The target is lipopolysaccharide heptosyltransferase 1 from Enterobacteriaceae.

Target sequence: MRVLIVKTSSMGDVLHTLPALTDAQQAIPGIKFDWVVEEGFAQIPSWHAAVERVIPVAIRRWRKPGSRPP

Starting minibinder: MSEEEEDEEEFRRLLALTSPLIEELRARGEPFAVIITTSRGRVYAFGRRVRDIILIARIMLLSDELAGLPARFEAELSGNILRITFSPEPPPQ

Predicted complex (target, then binder):
């Protein structure tokens, strides 16, 4: 079974999803995830072994022209 | 615009942005689900079979309860898309 996660909203939301992936992996052996995530948080999904593919998107940068992260 | 309308618009935008990835999943021919969460936290889930959608949504929702937050969810199925809204559960009297 393969699941596409589209969760781009906040660092907290992305972090809080990781335990859910572990629970899913325990319940469904062989489950794999692909995750669409805001580019500034893209490293977080890569921490989980069940995530095979991280797809960074620039939704926040696209919506706020001229903004630069420190 | 209502909160529901804002979530529906965001969902449609996210769906359009990820459409090629969703078509890749569909083309594989194996069990799959897509879970899209809006910035307000509304969850839209769909996939090949309703059973697979419900299984994944329940696992991911119950993991939030393991964080110790009391929560109620409401789910509505429309057009093969499951919409899930989290609501705080009031304290017991």
């Amino acid at each position: 079974m393969r699941v596409l996660i589209v969760k781009t909203s906040s660092m907290g939301d992305v972090l809080h999803t990781l335990p859910a992936l572990t629970d899913a992996q325990q319940a469904i052996p062989g489950i794999k995830f692909d995750w669409v995530v805001e580019e500034g948080f893209a490293q977080i999904p890569s921490w989980h072994a069940a995530v095979e593919r991280v797809i960074p998107v620039a939704i926040r940068r696209w919506r706020k022209p001229g903004s630069r992260p420190p | 615009m209502s909160e529901e309308e804002e979530d529906e618009e965001e969902f449609r935008r996210l769906l359009a942005l990820t459409s090629p990835l969703i078509e890749e999943l569909r083309a594989r021919g194996e069990p799959f689900a897509v879970i899209i969460t809006t910035s307000r936290g509304r969850v839209y889930a769909f996939g090949r079979r309703v059973r697979d959608i419900i299984l994944i949504a329940r696992i991911m929702l119950l993991s939030d309860e393991l964080a110790g937050l009391p929560a109620r969810f409401e789910a509505e199925l429309s057009g093969n898309i499951l919409r899930i809204t989290f609501s705080p559960e009031p304290p017991p009297q």

All structures and shifts in binding described here were computed, and none was checked by experiment.

The first candidate changed the binder at E24→N and I35→E. In helix 1, E24 had formed a salt bridge with target R53. In strand 1, I35 had rested against target V3 and made backbone hydrogen bonds with target L4 and V6. Predicted binding by the variant fell far behind that of the running best, the starting design. No reliable placement on the target emerged. Burying a charge among nonpolar residues was probably costly, although the loss of the salt bridge may also have counted.

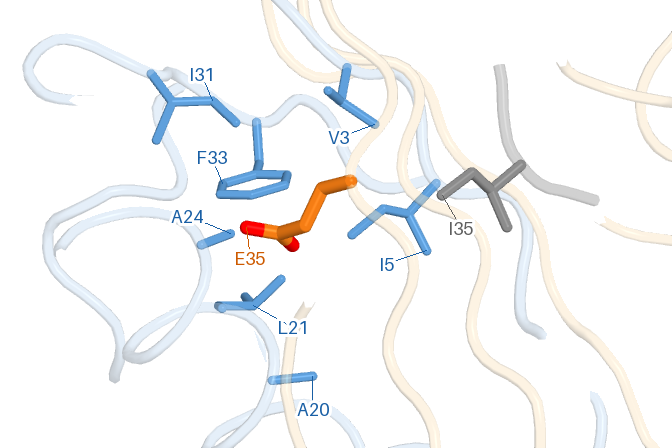
I35→E, overlaid on the earlier design's pose near target V3, I5 and F33, with the old side chain gray, the new one orange and target residues blue. Throughout, dashed lines are the polar contacts of just the one model drawn; the text follows the consensus of the predictions, so the two can differ.

The next candidate combined L14→M, at a helix 1 residue touching target V6, with I35→A at the strand position beside target V3. The predicted outcome for engagement of the target was a large loss, and the binder's position was again uncertain. Alanine can make the same backbone bonds as isoleucine, so the two results together suggested a need for nonpolar bulk at position 35, though neither isolated it.

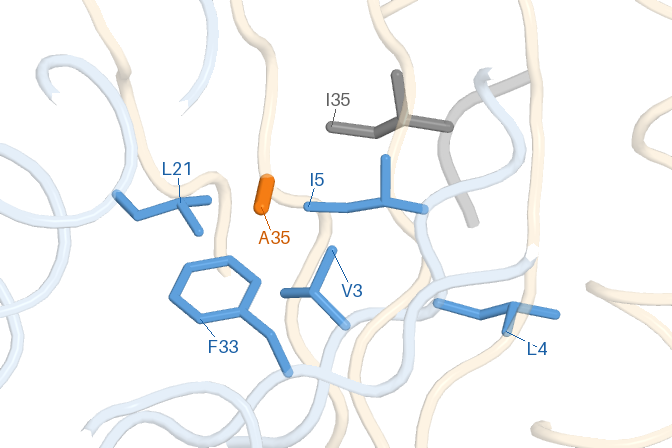
I35→A, superimposed on the earlier pose near target V3, I5 and F33.

L25→M altered a helix 1 residue lying against target R2 and L4, and S39→E a loop residue that grazed target S9. The modeled complex suggested that the pair left binding about the same, so neither was kept. Methionine preserved the leucine's contacts and added target V3, while glutamate still only brushed S9. A flexible nonpolar chain of similar size appeared acceptable at position 25.

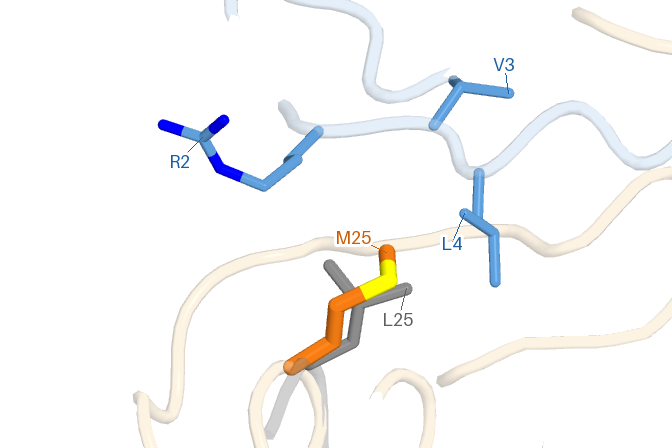
L25→M with target R2, V3 and L4.

R13→M was paired with S63→R. In helix 1, binder R13 had sat near the like charge of target R63. In helix 2, binder S63 had touched target A20 and hydrogen-bonded to target D23. Predicted binding by this variant surpassed that of the running best, and both changes were carried forward. M13 lightly touched target I59, while the new arginine lay against target P19 and A20 and formed a salt bridge with D23. Binder M60 also gained contact with target A24 and F33. Relief of a repulsion and the added ion pair were both plausible contributors.

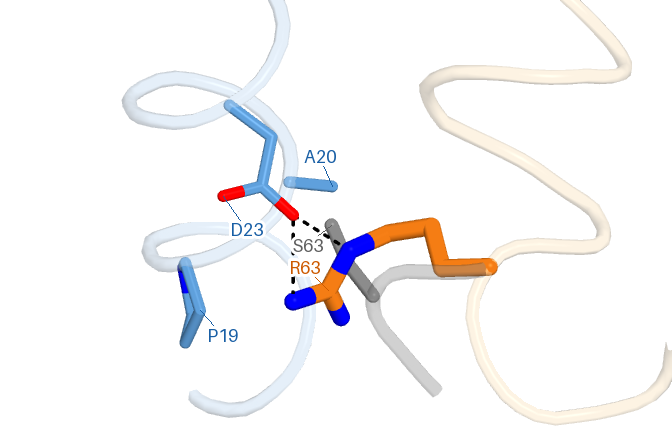
S63→R with target P19, A20 and D23.

The following candidate carried T37→I and I56→L. Strand residue T37 had made a backbone hydrogen bond with target V6 and touched target K7, while I56 in helix 2 had contacted target M1 and V3. The computed effect on engagement was a loss. I37 kept the threonine's contacts, and L56 kept V3 but exchanged M1 for target I28 and I31. Nearby, binder I59 lost target A27 and I28, and binder M60 lost target A20, though each found another partner. The different branching of leucine may have disturbed the fit of the helix, but T37→I could not be excluded.

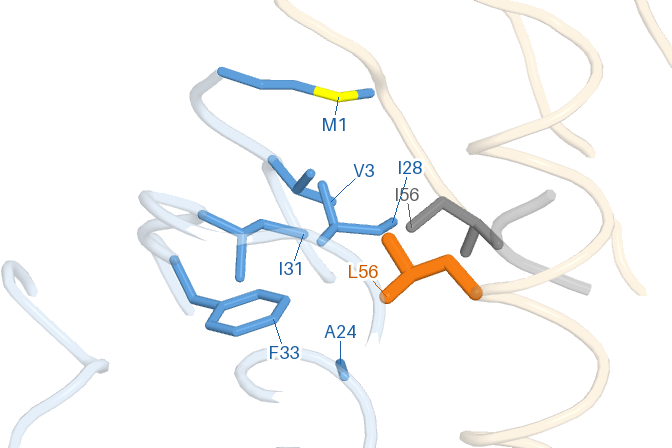
I56→L with target M1, V3, I28 and I31.

E30→R changed a loop residue that skimmed target M1 and R2, and V34→Q a strand residue resting on target L4. The model suggested that these changes greatly loosened binding. R30 brought a positive charge close to target R2. Q34 still touched target L4, but binder L21 no longer did. Repulsion and a polar amide within a nonpolar cluster offered two likely explanations.

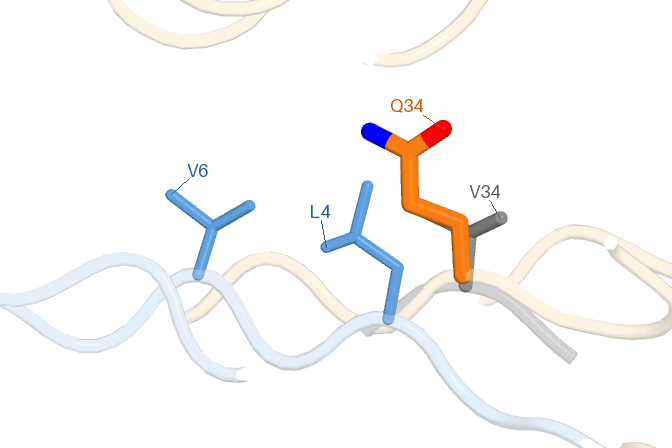
V34→Q with target L4 and V6.

I36→K and R63→M came next. Strand residue I36 had lain against target V6, and binder R63 had touched target P19 and A20 while pairing with D23. Predicted binding trailed far behind that of the running best, and the complex could not be modeled with confidence. Lysine put a charge at a hydrophobic contact and methionine could not form the salt bridge, so either may have hurt.

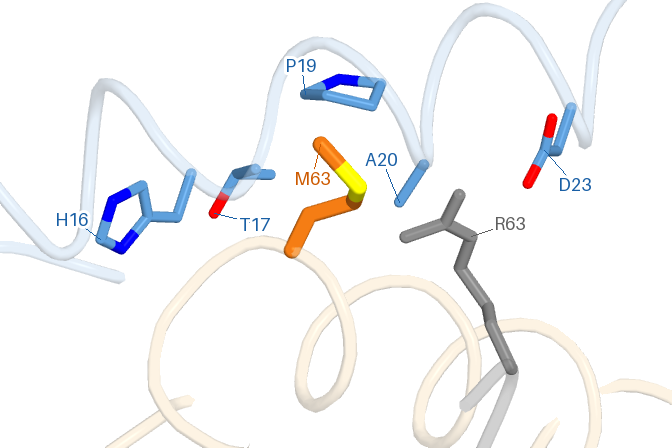
R63→M, laid over the earlier pose near target P19, A20 and D23.

Another candidate made E30→T, at the loop position near target M1 and R2, and V34→F, at the strand position against target L4. The predicted outcome was a loss. T30 made no lasting contact, F34 still met L4, and binder R28 lost its packing against target R2. Since designs with either glutamine or phenylalanine had fared worse, position 34 may have suited a compact nonpolar residue, although position 30 changed both times.

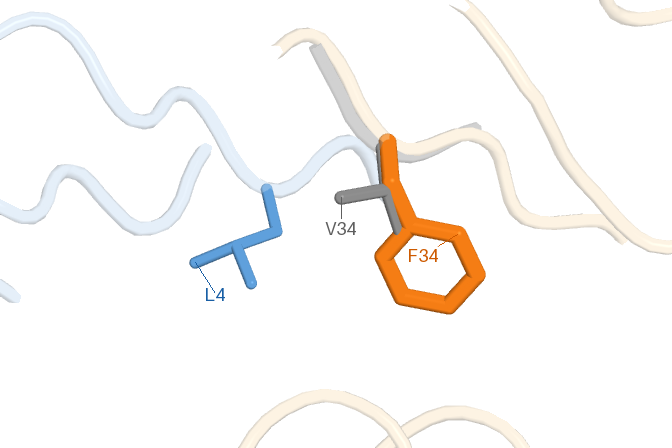
V34→F with target L4.

L25→F enlarged the residue touching target R2 and L4, while R63→S restored the original serine in place of the arginine paired with target D23. The modeled complex suggested looser binding. F25 added contacts with target V3 and D34. S63 hydrogen-bonded to D23 but lacked the salt bridge and the contact with target P19. This fitted a benefit from arginine at position 63, although the larger ring may have carried its own cost.

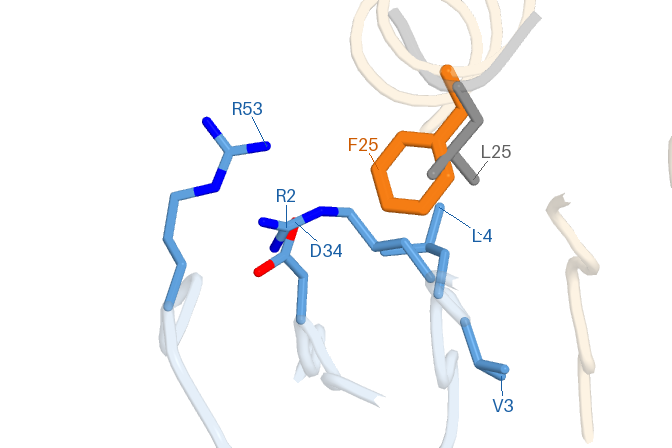
L25→F with target R2, V3, L4 and D34.

E24→D shortened the partner of target R53, and L25→D replaced the leucine against target R2 and L4. Computed binding was far weaker than that of the running best. D24 had no stable contact with the target. D25 kept R2, lost L4 and sat near the like charge of target D34. Aspartate thus appeared too short for the salt bridge at one position and poorly matched in charge at the other.

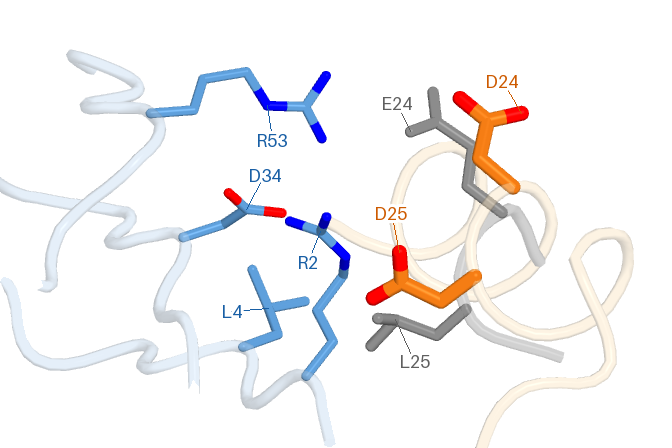
E24→D and L25→D with target R2, L4, D34 and R53.

T18→G was combined with M60→F. In helix 1, T18 had touched target V6 and V36, and in helix 2, M60 had contacted target A20, A24 and F33. The predicted result for engagement was a large loss. G18 made no persistent contact, while F60 reached target I5, T17, A20, L21 and F33. The binder shifted, with its I35 and I56 losing target V3 and its L25 losing target L4. The rigid ring may have gained its contacts by displacing the rest of the interface, while glycine probably left a gap.

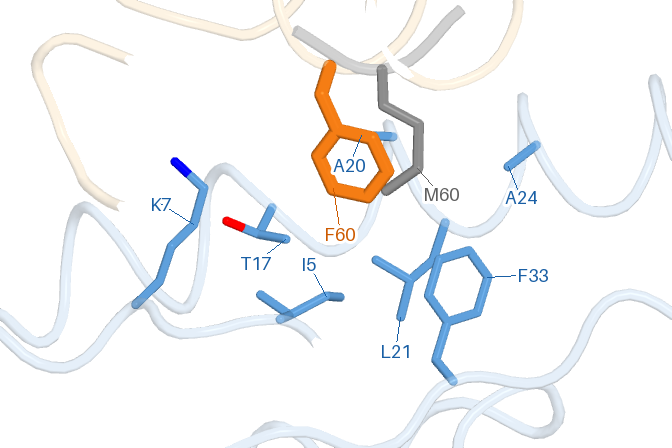
M60→F with target I5, T17, A20, L21 and F33.

The next changes were A33→L and I59→N. Strand residue A33 had made backbone hydrogen bonds with target R2 and L4, and binder I59 in helix 2 had nestled against target D23, A24, A27 and I28. The model indicated that binding loosened. L33 kept the backbone bonds and added target V3, but N59 only grazed D23 and A27. Binder L55 and I56 also lost target I28 and V3, respectively. Reduced hydrophobic packing along helix 2 was a likely cause, though crowding by leucine remained possible.

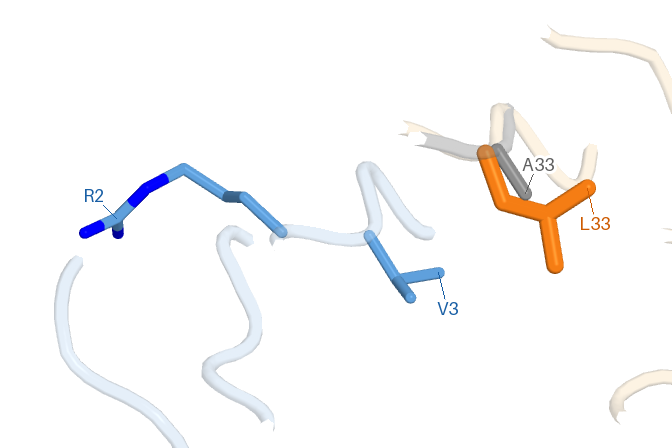
A33→L with target R2 and V3.

L14→F enlarged the residue against target V6, and E24→R reversed the charge of the partner of target R53. Predicted binding fell far short of that of the running best, with no dependable bound arrangement. Arginine would be expected to repel R53, and the ring may have been too bulky. All three replacements of E24 had appeared in much poorer designs, always alongside another change.

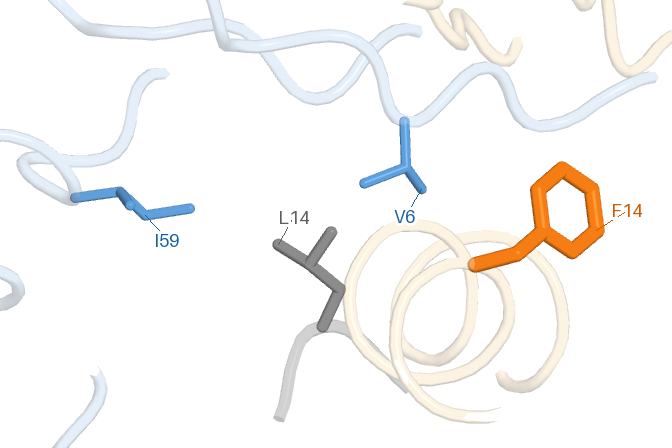
L14→F, overlaid on the earlier pose near target V6 and I59.

L17→F altered a helix 1 residue touching target I59. It came with P31→V, in a loop where proline had contacted target M1 and made a backbone hydrogen bond with target R2. The computed outcome was a loss. F17 added target V57 and W62, but V31 lost both of the proline's interactions and only skimmed target R2 and L4. Proline may have held the loop in a shape suited to pairing with the target's strand.

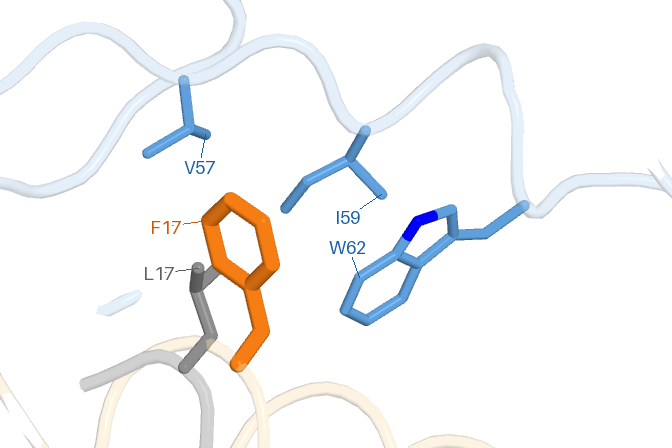
L17→F with target V57, I59 and W62.

E3→P, at the start of helix 1, was paired with P91→L, in the loop near the binder's C terminus. Neither old residue had maintained contact with the target. The modeled complex suggested tighter binding, and this candidate became the running best with both changes retained. The new residues also stayed clear of the target, so the contacts did not explain the gain.

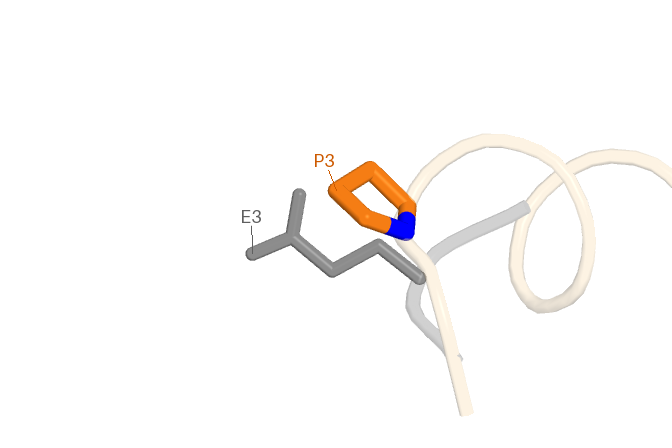
E3→P, with no target residue near enough to be drawn.

L21→R replaced a helix 1 residue lying against target L4 and I55, and was joined by T37→I beside target V6 and K7. Predicted binding trailed that of the running best by a wide margin. R21 kept I55 but lost L4, while I37 again preserved the threonine's contacts. A charge on this nonpolar patch, near target R53, was probably unfavorable. However, both candidates containing T37→I had lost ground, so it may have shared the blame.

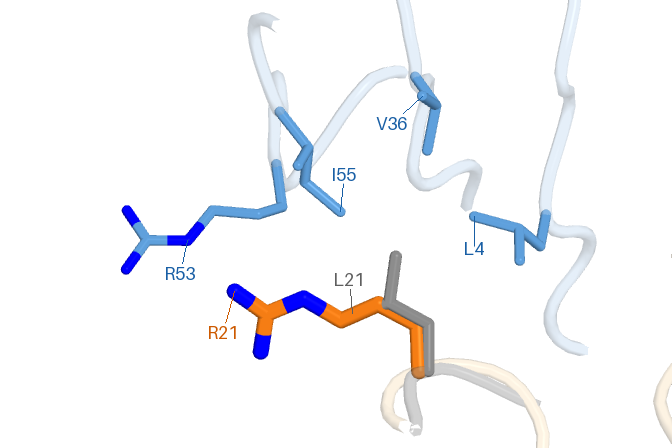
L21→R with target L4, V36, R53 and I55.

T18→G, at the position touching target V6 and V36, was then tried with R49→V, at a loop residue without any regular target contact. The predicted effect on engagement was a large loss. G18 only brushed target L4, and V49 remained out of contact. With two large losses sharing T18→G, the glycine was a likely cause, since it removes side-chain packing and tends to destabilize helices.

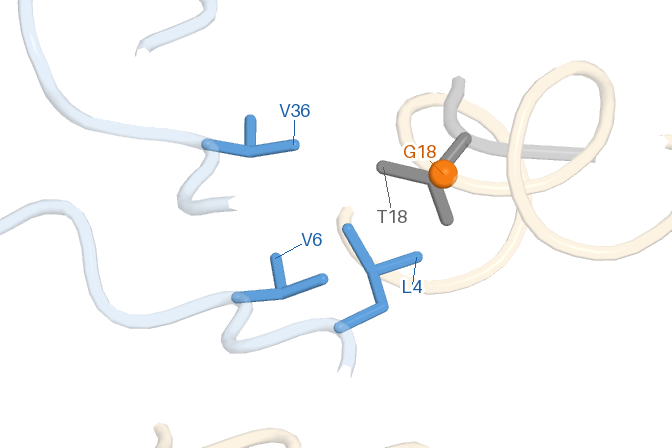
T18→G with target L4, V6 and V36.

E10→A and L17→M both lay in helix 1, where E10 had made no sustained target contact and L17 had touched target I59. The model suggested that the pair loosened binding. A10 stayed off the target, while M17 kept I59 and added target V57. These contacts did not account for the decline. As with phenylalanine, a wider reach from position 17 had not been accompanied by a better prediction.

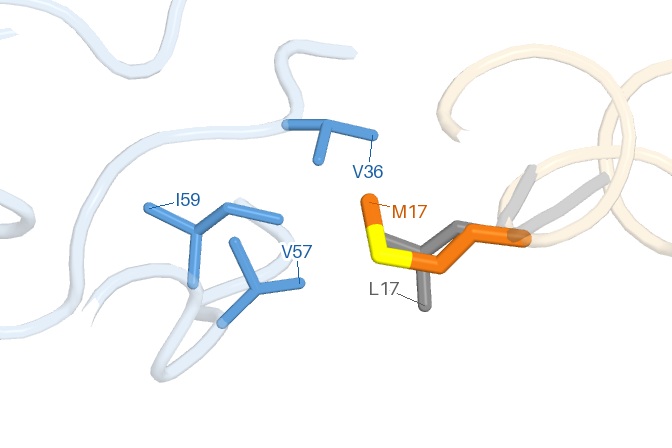
L17→M with target V36, V57 and I59.

The best design overall carried E3→P, R13→M, S63→R and P91→L. Its predicted binding was far better than that of the starting design, and its interface was modeled with confidence.

Final sequence: MSPEEEDEEEFRMLLALTSPLIEELRARGEPFAVIITTSRGRVYAFGRRVRDIILIARIMLLRDELAGLPARFEAELSGNILRITFSPEPLPQ

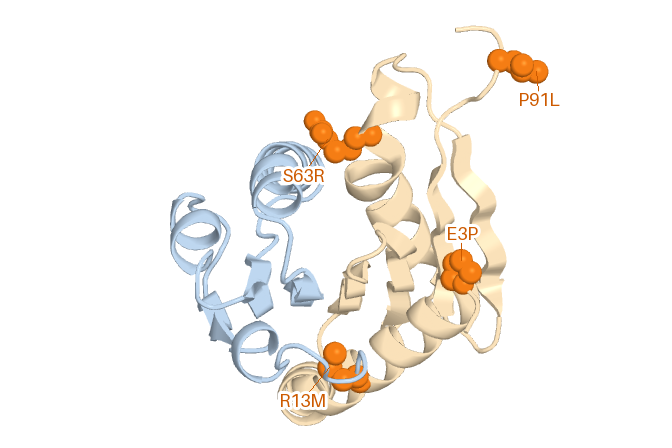
The final complex, with the target pale blue, the binder pale orange and the side chains that differ from the start shown as orange spheres.

Because changes came in pairs, the preferences at single positions remained inferences. The predictions favored a binder whose P31, A33, I35 and T37 paired through the backbone with target R2, L4 and V6, supported by the branched nonpolar side chains of binder V34, I35 and I36. Helix 1 covered target L4, V6, V36, I55 and I59 with leucines at 14, 17, 21 and 25 and threonine at 18, and methionine appeared tolerable at 25. Helix 2 met target V3, A20, A24, A27, I28 and F33 with the aliphatic L55, I56 and I59 and the flexible M60.

Around this core, the predictions favored complementary charges of sufficient reach: glutamate at binder position 24 for target R53 and arginine at 63 for target D23, together with an uncharged residue at 13 near target R63. They disfavored charged or amide side chains in the nonpolar core, new like-charge pairs, and glycine or alanine in place of packing residues. No design with an added aromatic ring was predicted to bind better, even when that ring touched more of the target.